# Tuning a nanobody against a DUF3846 protein

The target is a DUF3846 domain-containing protein from Lachnospiraceae. Its binding site combines strands rich in hydrophobic side chains with neighboring loops and a few charged residues.

Target sequence: MKQEKIQAYLLRVNKLSGVVYKGYLAEVDNILEAEQRYVNYDEPHGLIAVVSITDKIDVICNDEGKLKNFPMNRFFVDDDGGVWDLLVGNAMCVRHNKDGEFTSILPEDIPVIEKHLVPIYPQGLIDYDESEERL

Starting nanobody (VHH): QVQLVETGGGLVQPGGSLRLSCTASGFDLEDDIVTWYRQAPGKQRELVAVILIGEDDDNYTDSVRGRFTISRDNTKNMVYLQMNSLKPEDTAVYYCNVWVENSWGQGTQVTVSS

Folding the sequences together gives this model.
């Protein structure tokens, strides 16, 4: 079965090392598979949370990540610069349309995502080798 | 004037305990998130623990989970990092940081050595 591919903005953290990477765009072939494979680290039946950071941009992450001790990744930051939550584990940023379907992140969305999802490190992040990334 | 001061560092044997304190003046710690970072020689600064605004809203890096506990004492305008079961790998300068004030202390040295 053929599915629509979308561009997602990935916020990766290594589950074992806790290394937090720079955000990067990746093509997602099947978003439901990516939710389990990427967001839930291949754990079966993982629960998914969808957190809106703007009226058009959603963050897909694990709903139980704090209980499962997933490593810290980003601070959620509101428009006034206040931190209102902590993102743990991998996250996948996407847009949604009027029908609630997930759609691709656009280049202009990246600065908005970076404003609302600020890395926990006080120093620069490490590049992920996205040349081998397939979701 | 906004200031953060870390205290409580020292030399301790492996398996020992220390309690670090972060004392704020010029603002209320209760109204800000507080983070402990550490930096070992020749390494980048890494996050150790964070306590957000609100109840039961703390988190830890994996290497210290179960051994370290971050907590607030709002009556003293202080945040603590209780460090138990210390290991040589915990040797570092420890810093507290606040988000809204974007302020850092000078750090306190923790050395875990036999």
């Amino acid at each position: 079965m053929k599915q629509e591919k979308i561009q997602a903005y990935l916020l990766r953290v290594n589950k074992l090392s806790g290394v937090v990477y720079k955000g990067y765009l990746a093509e997602v072939d099947n978003i439901l598979e990516a939710e389990q494979r990427y967001v839930n680290y291949d754990e079966p039946h993982g629960l998914i949370a969808v957190v809106s950071i703007t009226d058009k941009i959603d963050v897909i992450c694990n709903d139980e990540g704090k209980l499962k001790n997933f490593p810290m990744n980003r601070f959620f930051v509101d428009d006034d610069g206040g931190v209102w939550d902590l993102l743990v584990g991998n996250a996948m940023c996407v847009r949604h349309n009027k029908d609630g379907e997930f759609t691709s992140i656009l280049p202009e969305d990246i600065p908005v995502i970076e404003k609302h999802l600020v890395p926990i490190y006080p120093q620069g992040l490490i590049d992920y080798d996205e040349s081998e990334e397939r979701l | 004037q906004v200031q953060l001061v870390e205290t409580g560092g020292g030399l301790v044997q492996p398996g020992g305990s220390l309690r670090l304190s972060c004392t704020a003046s010029g603002f209320d710690l209760e109204d800000d998130i507080v983070t402990w970072y550490r930096q070992a020689p020749g390494k980048q600064r890494e996050l150790v623990a964070v306590i957000l605004i609100g109840e039961d809203d703390d988190n830890y890096t994996d290497s210290v989970r179960g051994r370290f506990t971050i907590s607030r004492d709002n009556t003293k305008n202080m945040v603590y990092l209780q460090m138990n079961s210390l290991k040589p790998e915990d040797t570092a300068v420890y810093y507290c940081n606040v988000w809204v004030e974007n302020s850092w202390g000078q750090g306190t040295q923790v050395t875990v050595s036999s």

Numbering runs sequentially along each chain rather than following an antibody scheme. At the start, the binder's CDR1 and CDR3 loops cover a hydrophobic patch formed by target Phe75, Val77, Val83 and Val118. CDR2 reaches target Lys66 and Asp85, while the framework rests against the target loop bearing Ile120, Pro122 and Gln123.

All structures and outcomes here are computed predictions, and real binding may differ.

## 1. Asp32His + Glu55Arg

Asp32His + Glu55Arg gives a much worse predicted binder than the starting design. Neither Asp32 in CDR1 nor Glu55 in CDR2 has a stable contact to lose, and the mutant cannot be placed reliably on the target, so contacts do not explain the drop.

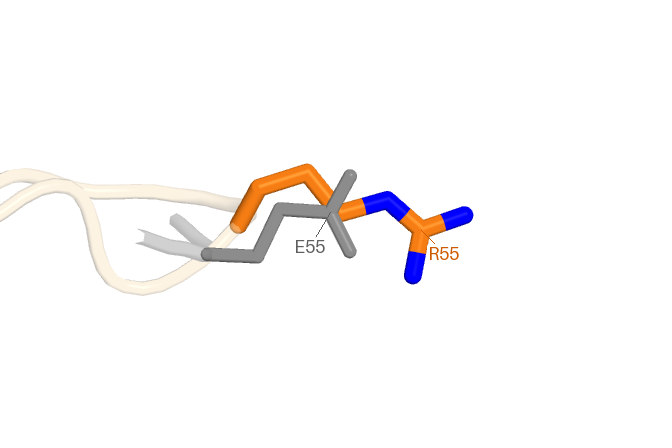
Glu55Arg is shown with the old side chain gray and the new one orange; target residues, blue in close-ups, are too distant to appear here. Throughout, dashed lines are the polar contacts of just the one model drawn; the discussion ignores those that don't recur across predictions.

## 2. Ile33Val + Leu52Met + Asn59Thr

Ile33Val + Leu52Met + Asn59Thr is expected to bind far more loosely than the start. Originally, binder Ile33 touches target Phe75 and Val83, binder Leu52 meets target Asp85, and binder Asn59 lies against target Met72 and Leu86. Reshaping all three may disturb too much packing, and no dependable binding mode emerges.

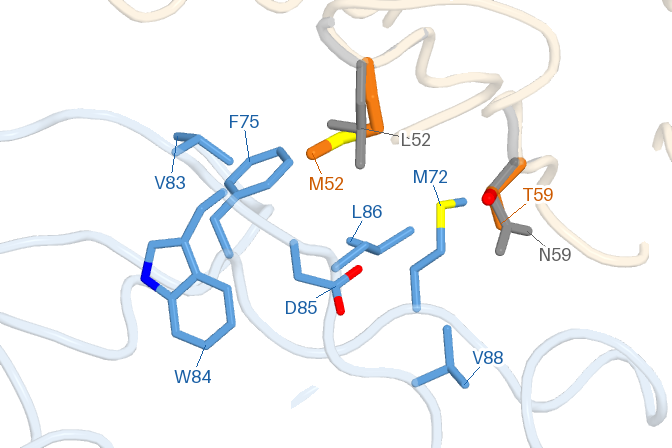
Leu52Met and Asn59Thr are shown with target residues including Met72, Asp85 and Leu86.

## 3. Ile33Leu + Leu52Asn

Computed against the start, Ile33Leu + Leu52Asn is strongly negative for binding. The first mutation moves a side-chain branch beside target Phe75 and Val83, and the second makes the group facing target Asp85 polar. Either could spoil the fit, but the mutant's placement is too uncertain to tell.

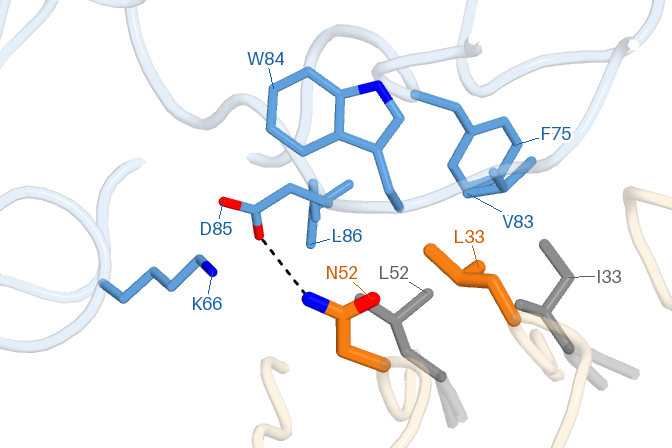
Leu52Asn and Ile33Leu appear with target residues including Phe75, Val83 and Asp85.

## 4. Ile33Ala + Asp57Glu + Asn59Trp

With Ile33Ala + Asp57Glu + Asn59Trp, the nanobody is predicted to bind far less avidly. Alanine offers the hydrophobic patch less surface, glutamate lengthens the acid that pairs with target Lys66, and tryptophan may crowd target Met72 and Leu86. No trustworthy complex is available to test these ideas.

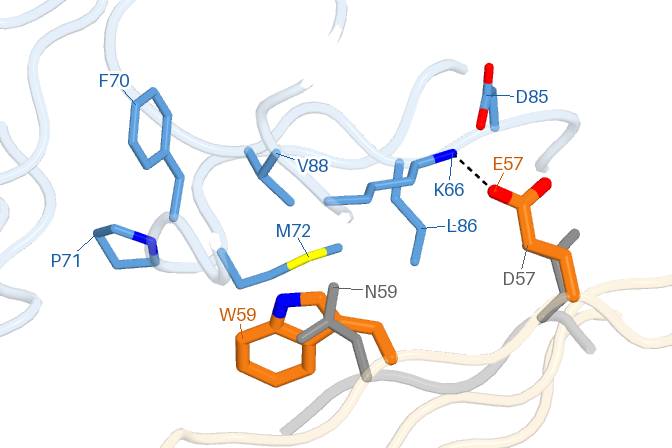
Asn59Trp and Asp57Glu are shown with target residues including Lys66, Met72 and Leu86.

## 5. Leu52Ile + Asn59Ile

Leu52Ile + Asn59Ile makes a much worse binder in the prediction, with no settled orientation. Isoleucine branches close to the backbone, which may fit poorly where the original residues meet target Asp85, Met72 and Leu86. The start remains the best design so far.

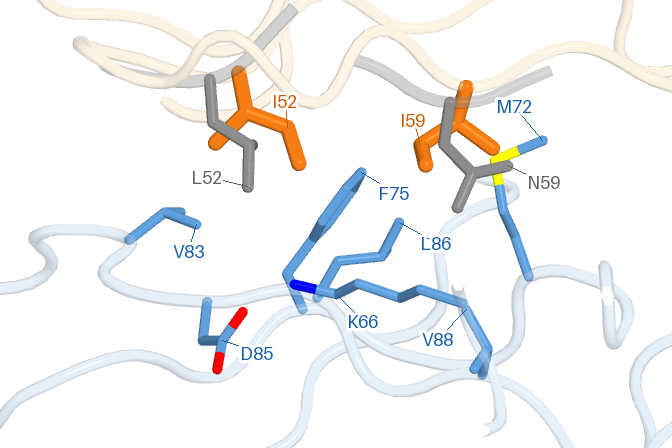
Asn59Ile and Leu52Ile appear with target residues including Met72, Asp85 and Leu86.

## 6. Ile33Val + Gly54Lys + Trp99Asn

Ile33Val + Gly54Lys + Trp99Asn is expected to bind more tightly than the start, and all three mutations are carried forward.

Binder Trp99 spans the hydrophobic patch and hydrogen-bonds to the backbone of target Gly81, whereas asparagine only grazes target Gly81 and Val83. Binder Val33 keeps the contact with target Val83 but loses Phe75, and binder position 54 has no lasting contact before or after. Meanwhile, binder Thr35 and Val100 now reach target Phe75. Removing bulk may let these neighbors settle onto the ring, although no single mutation can take the credit.

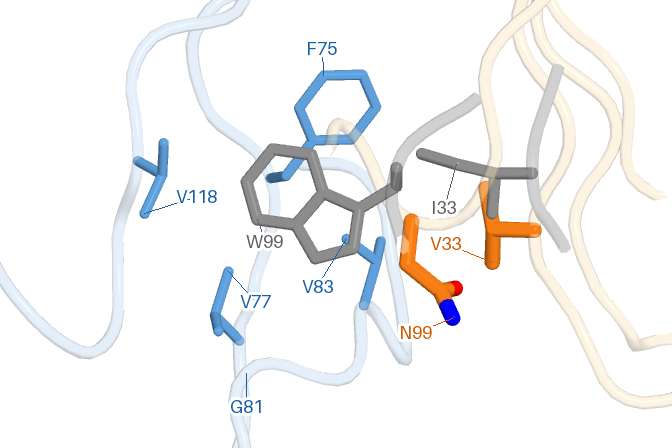
Trp99Asn and Ile33Val are shown with target Phe75, Val77, Gly81, Val83 and Val118.

## 7. Asp31Ile + Glu55Arg

Computed against mutant 6, Asp31Ile + Glu55Arg is positive for binding, making this the best design so far.

Binder position 31 stays out of steady contact, but Arg55 forms a salt bridge with target Asp85, where the glutamate had no partner. That attraction may outweigh the nearby positive charge of target Lys66. Binder Asp32 also gains packing and a hydrogen bond to the backbone of target Val83, while target Phe75 regains binder Val33 and loses Thr35. Glu55Arg was also part of mutant 1, so a losing combination need not rule out its members.

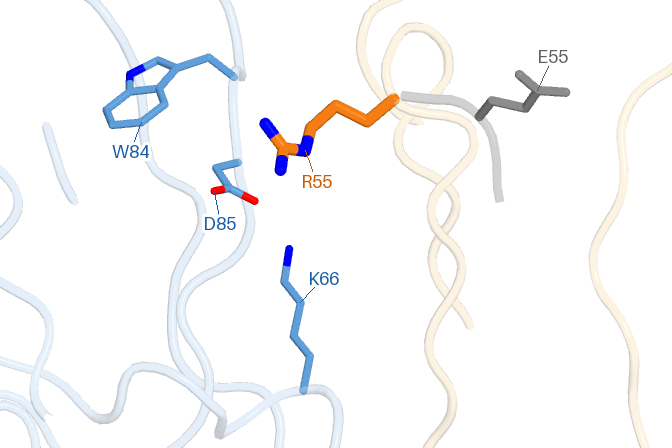
Glu55Arg is shown with target Lys66, Trp84 and Asp85, the old binder laid onto the new pose.

## 8. Val50Ile + Leu52His

With Val50Ile + Leu52His, the nanobody is predicted to hold the target far more weakly than mutant 7. Binder Val50 already touches target Met72 and Phe75, so there may be no room for another carbon. Histidine also puts a rigid polar ring where leucine meets target Asp85. The new contacts cannot be assigned reliably.

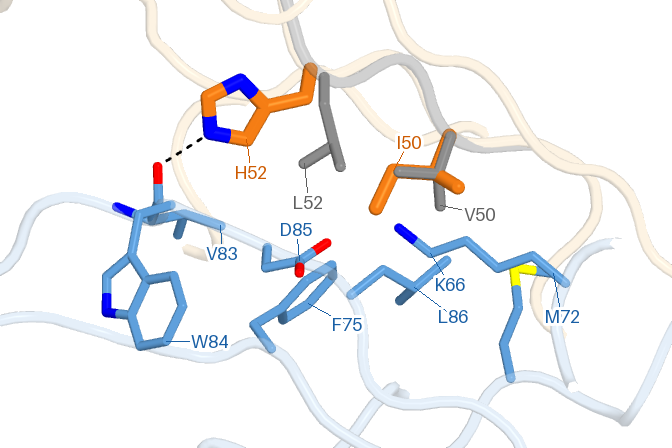
Leu52His and Val50Ile appear with target residues including Met72, Phe75 and Asp85.

## 9. Asp32Lys + Val33Ala + Leu52Ile

Asp32Lys + Val33Ala + Leu52Ile yields a worse predicted binder, so mutant 7 stays. Binder Lys32 still touches target Gly82 but gives up the packing and hydrogen bond to Val83. Binder Ala33 loses target Phe75, and binder Val50 loses target Met72. New contacts from binder Ile52 to target Trp84 and from binder Thr35 to target Phe75 apparently do not compensate.

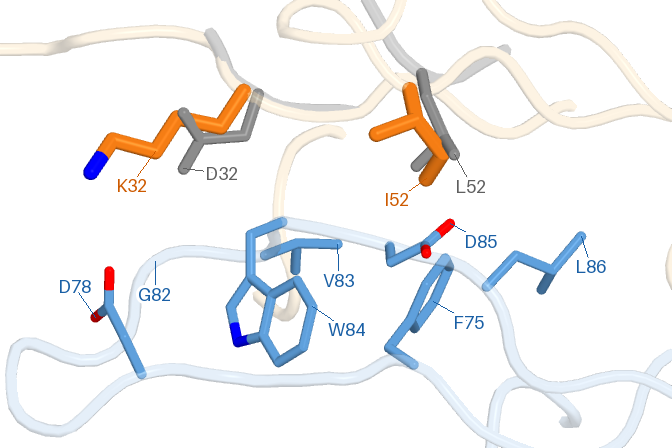
Leu52Ile and Asp32Lys are shown with target residues including Gly82, Val83, Trp84 and Asp85.

## 10. Arg55Gln + Asp57Glu + Val100Leu

Arg55Gln + Asp57Glu + Val100Leu is expected to bind more tightly than mutant 7 and becomes the best design so far.

Where binder Val100 touches only target Phe75, the longer leucine also reaches Val83 and Val118, plausibly burying more hydrophobic surface. Binder Gln55 trades the salt bridge for a hydrogen bond to the backbone of target Trp84 and removes a positive charge near target Lys66. Binder Glu57 keeps its salt bridge to that lysine and adds packing against it, though it remains near the like-charged target Asp85. Binder Thr35 returns to target Phe75, while binder Val50 loses target Met72. Any of the three mutations could contribute to the gain.

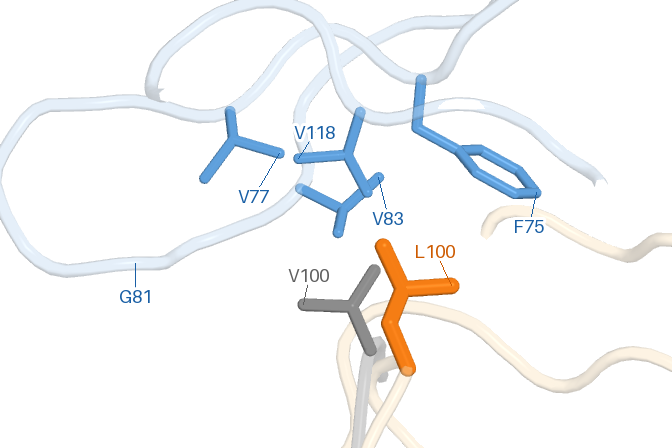
Val100Leu is shown with target Phe75, Val77, Gly81, Val83 and Val118.

## 11. Leu52Ser + Asn59Asp + Leu100Gln

Computed against mutant 10, Leu52Ser + Asn59Asp + Leu100Gln is strongly unfavorable for binding. Serine shortens the side chain facing target Asp85, aspartate brings charge toward target Met72 and Leu86, and glutamine offers an amide to the hydrophobic patch. Burying unpaired polar groups is costly, which may be why no convincing complex forms.

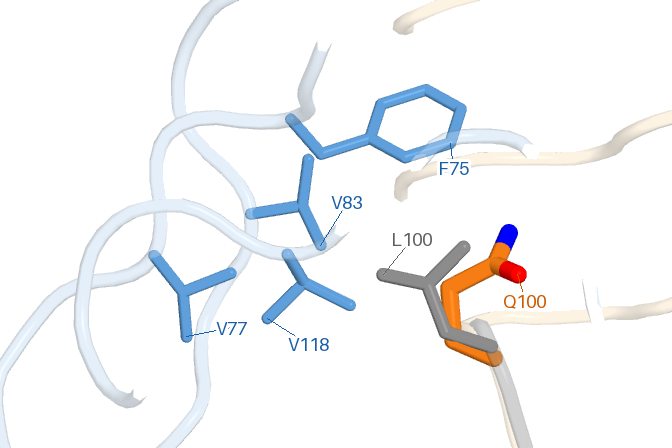
Leu100Gln is laid onto the earlier design's pose beside target Phe75, Val77, Val83 and Val118.

## 12. Asp32His + Ile53Val + Gln55Arg

With Asp32His + Ile53Val + Gln55Arg, the nanobody is predicted to bind far less avidly. Binder positions 32 and 55 both disengage, losing their hydrogen bonds to the backbone of target Val83 and Trp84, and this time arginine finds no salt bridge. Binder position 53 has no stable contact either way, and binder Thr35 leaves target Phaine-ring contact at Phe75. The lost hydrogen bonds are a plausible cause.

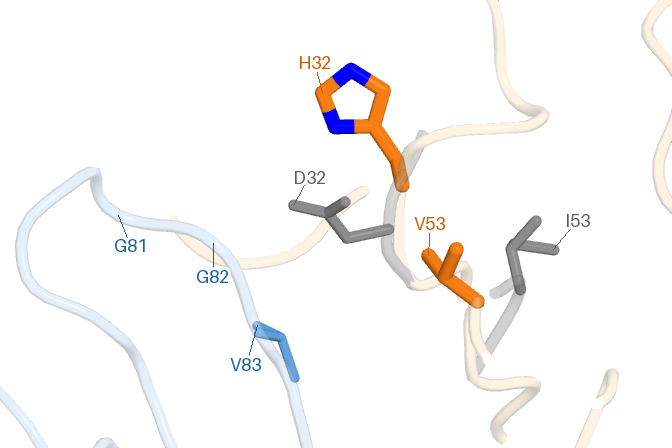
Asp32His and Ile53Val appear with target Gly81, Gly82 and Val83.

## 13. Asp32His + Val34Leu + Asp58Thr

Asp32His + Val34Leu + Asp58Thr brings essentially no change in predicted binding, so mutant 10 stays. Binder His32 loses the hydrogen bond but rests against target Gly82 and Val83, while binder positions 34 and 58 remain without steady contacts. Binder Arg45 gains packing with target Pro122, as binder Thr35 and Leu100 lose target Phe75 and Val118, respectively. The gains and losses may roughly cancel.

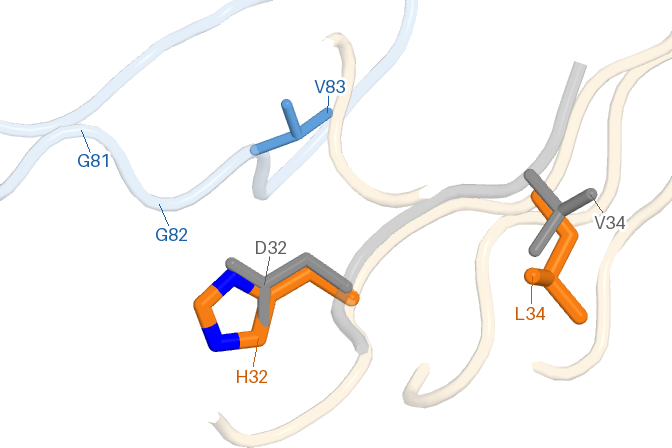
Asp32His and Val34Leu appear with target Gly81, Gly82 and Val83.

## 14. Asp32His + Gln55Arg

Asp32His + Gln55Arg is expected to bind far more loosely than mutant 10. Binder His32 only brushes target Val83, and binder Arg55 loses glutamine's hydrogen bond. Binder Tyr37 and Leu52 also lose packing with target Pro122 and Asp85, and the backbone of binder Arg45 no longer bonds to target Gln123.

The drop in mutant 12 therefore does not require Ile53Val. Since mutant 13 tolerates histidine and mutant 7 accommodates arginine, the trouble may lie in their pairing, or in arginine's altered surroundings.

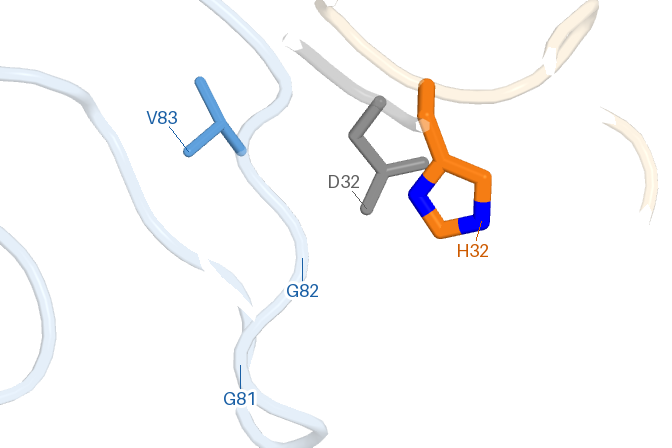
Asp32His is shown with target Gly81, Gly82 and Val83.

## 15. Val50Ile + Leu52His + Leu100Tyr

Computed against mutant 10, Val50Ile + Leu52His + Leu100Tyr is strongly negative for binding and leaves the binder's placement unresolved. Tyrosine may be too bulky for leucine's seat against target Phe75, Val83 and Val118. However, the other two mutations fare badly without it in mutant 8, so its own effect is unknown.

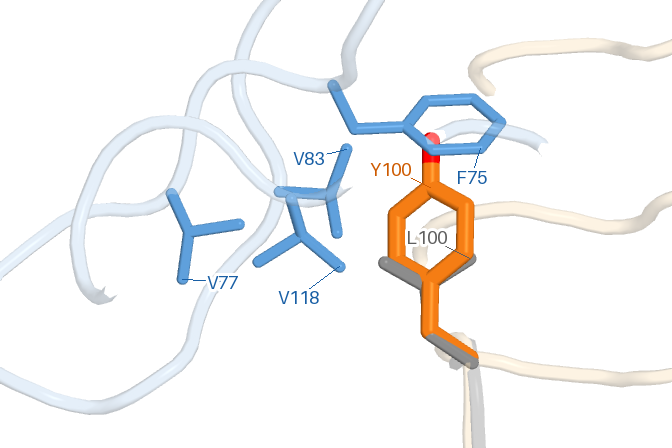
Leu100Tyr is laid onto the earlier design's pose beside target Phe75, Val77, Val83 and Val118.

## 16. Asp32Lys + Leu52Ile + Glu57Ser

With Asp32Lys + Leu52Ile + Glu57Ser, the nanobody is predicted to bind less avidly. Binder Lys32 loses target Val83 and scarcely reaches Gly82, and binder Ser57 cannot keep the salt bridge to target Lys66. Binder Ile52 adds target Val83 and Leu86 to its Asp85 contact, but broader packing apparently cannot replace the polar interactions.

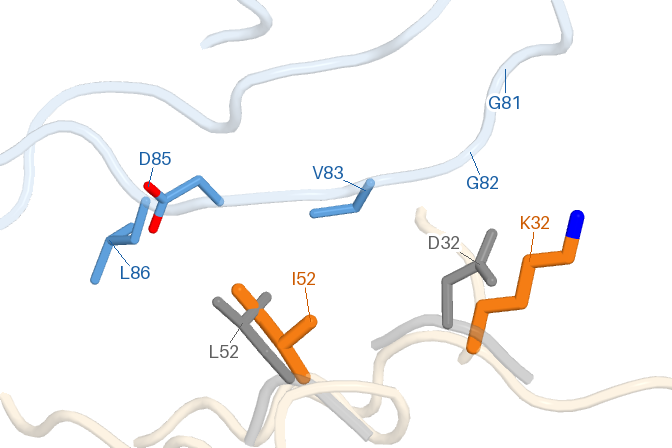
Leu52Ile and Asp32Lys are shown with target Gly81, Gly82, Val83, Asp85 and Leu86.

## 17. Asp32Tyr + Val50Phe + Glu57Arg

Asp32Tyr + Val50Phe + Glu57Arg gives a much worse predicted binder, with no credible binding mode. Large rings replace small side chains beside target Val83 and Phe75, and a positive charge replaces the acid paired with target Lys66. Crowding and repulsion are both plausible.

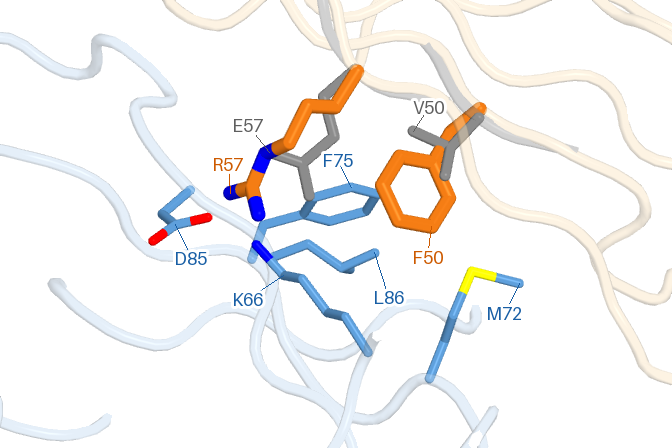
Val50Phe and Glu57Arg are laid onto the earlier design's pose with target residues including Lys66, Met72 and Phe75.

## 18. Asp32Lys + Thr35Ile + Leu52Pro

Asp32Lys + Thr35Ile + Leu52Pro is expected to bind far more loosely than mutant 10. The original residues contact target Val83, Phe75 and Asp85, respectively, and proline may additionally distort the CDR2 backbone. The modelled complex is too uncertain to separate these effects.

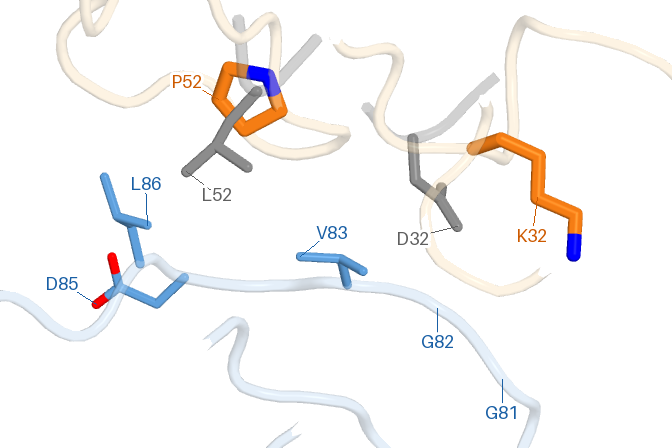
Asp32Lys and Leu52Pro appear with target Gly81, Gly82, Val83, Asp85 and Leu86.

## The resulting design

Mutant 10 is the best overall and is predicted to bind far better than the start, with a confidently modelled interface. It carries Asp31Ile + Ile33Val + Gly54Lys + Glu55Gln + Asp57Glu + Trp99Asn + Val100Leu.

Final sequence: QVQLVETGGGLVQPGGSLRLSCTASGFDLEIDVVTWYRQAPGKQRELVAVILIKQDEDNYTDSVRGRFTISRDNTKNMVYLQMNSLKPEDTAVYYCNVNLENSWGQGTQVTVSS

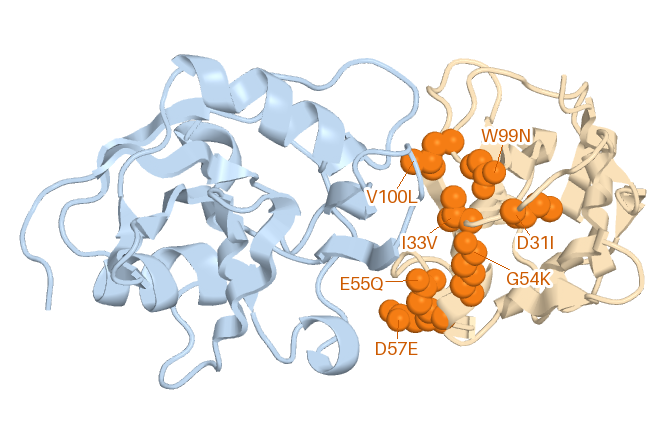
The final complex shows the target in pale blue and the binder in pale orange, with side chains that differ from the start as orange spheres.

## What this target wants

The predictions favor modestly sized side chains over the target's Phe75, Val83 and Val118 patch: binder Leu100, supported by Val33, Thr35 and Val50, with a small neighbor such as Asn99. They also favor polar partners around it. Binder Asp32 and Gln55 hydrogen-bond to the backbone of target Val83 and Trp84, and an acid at binder position 57 pairs with target Lys66.

The framework supplies further contacts, although these are untested by mutation. Binder Tyr37, Gln44, Arg45, Leu47 and Trp104 hold the target loop from Ile120 to Gln123, and binder Arg65 bonds to target Asn69.

Finally, the predictions favor keeping binder Val50, Leu52 and Asn59. Every mutant altering any of them fares worse, though none is changed alone. They argue against combinations that add bulk or polarity directly over the hydrophobic patch, remove the acid at binder position 57, put lysine at binder position 32, or pair binder His32 with Arg55.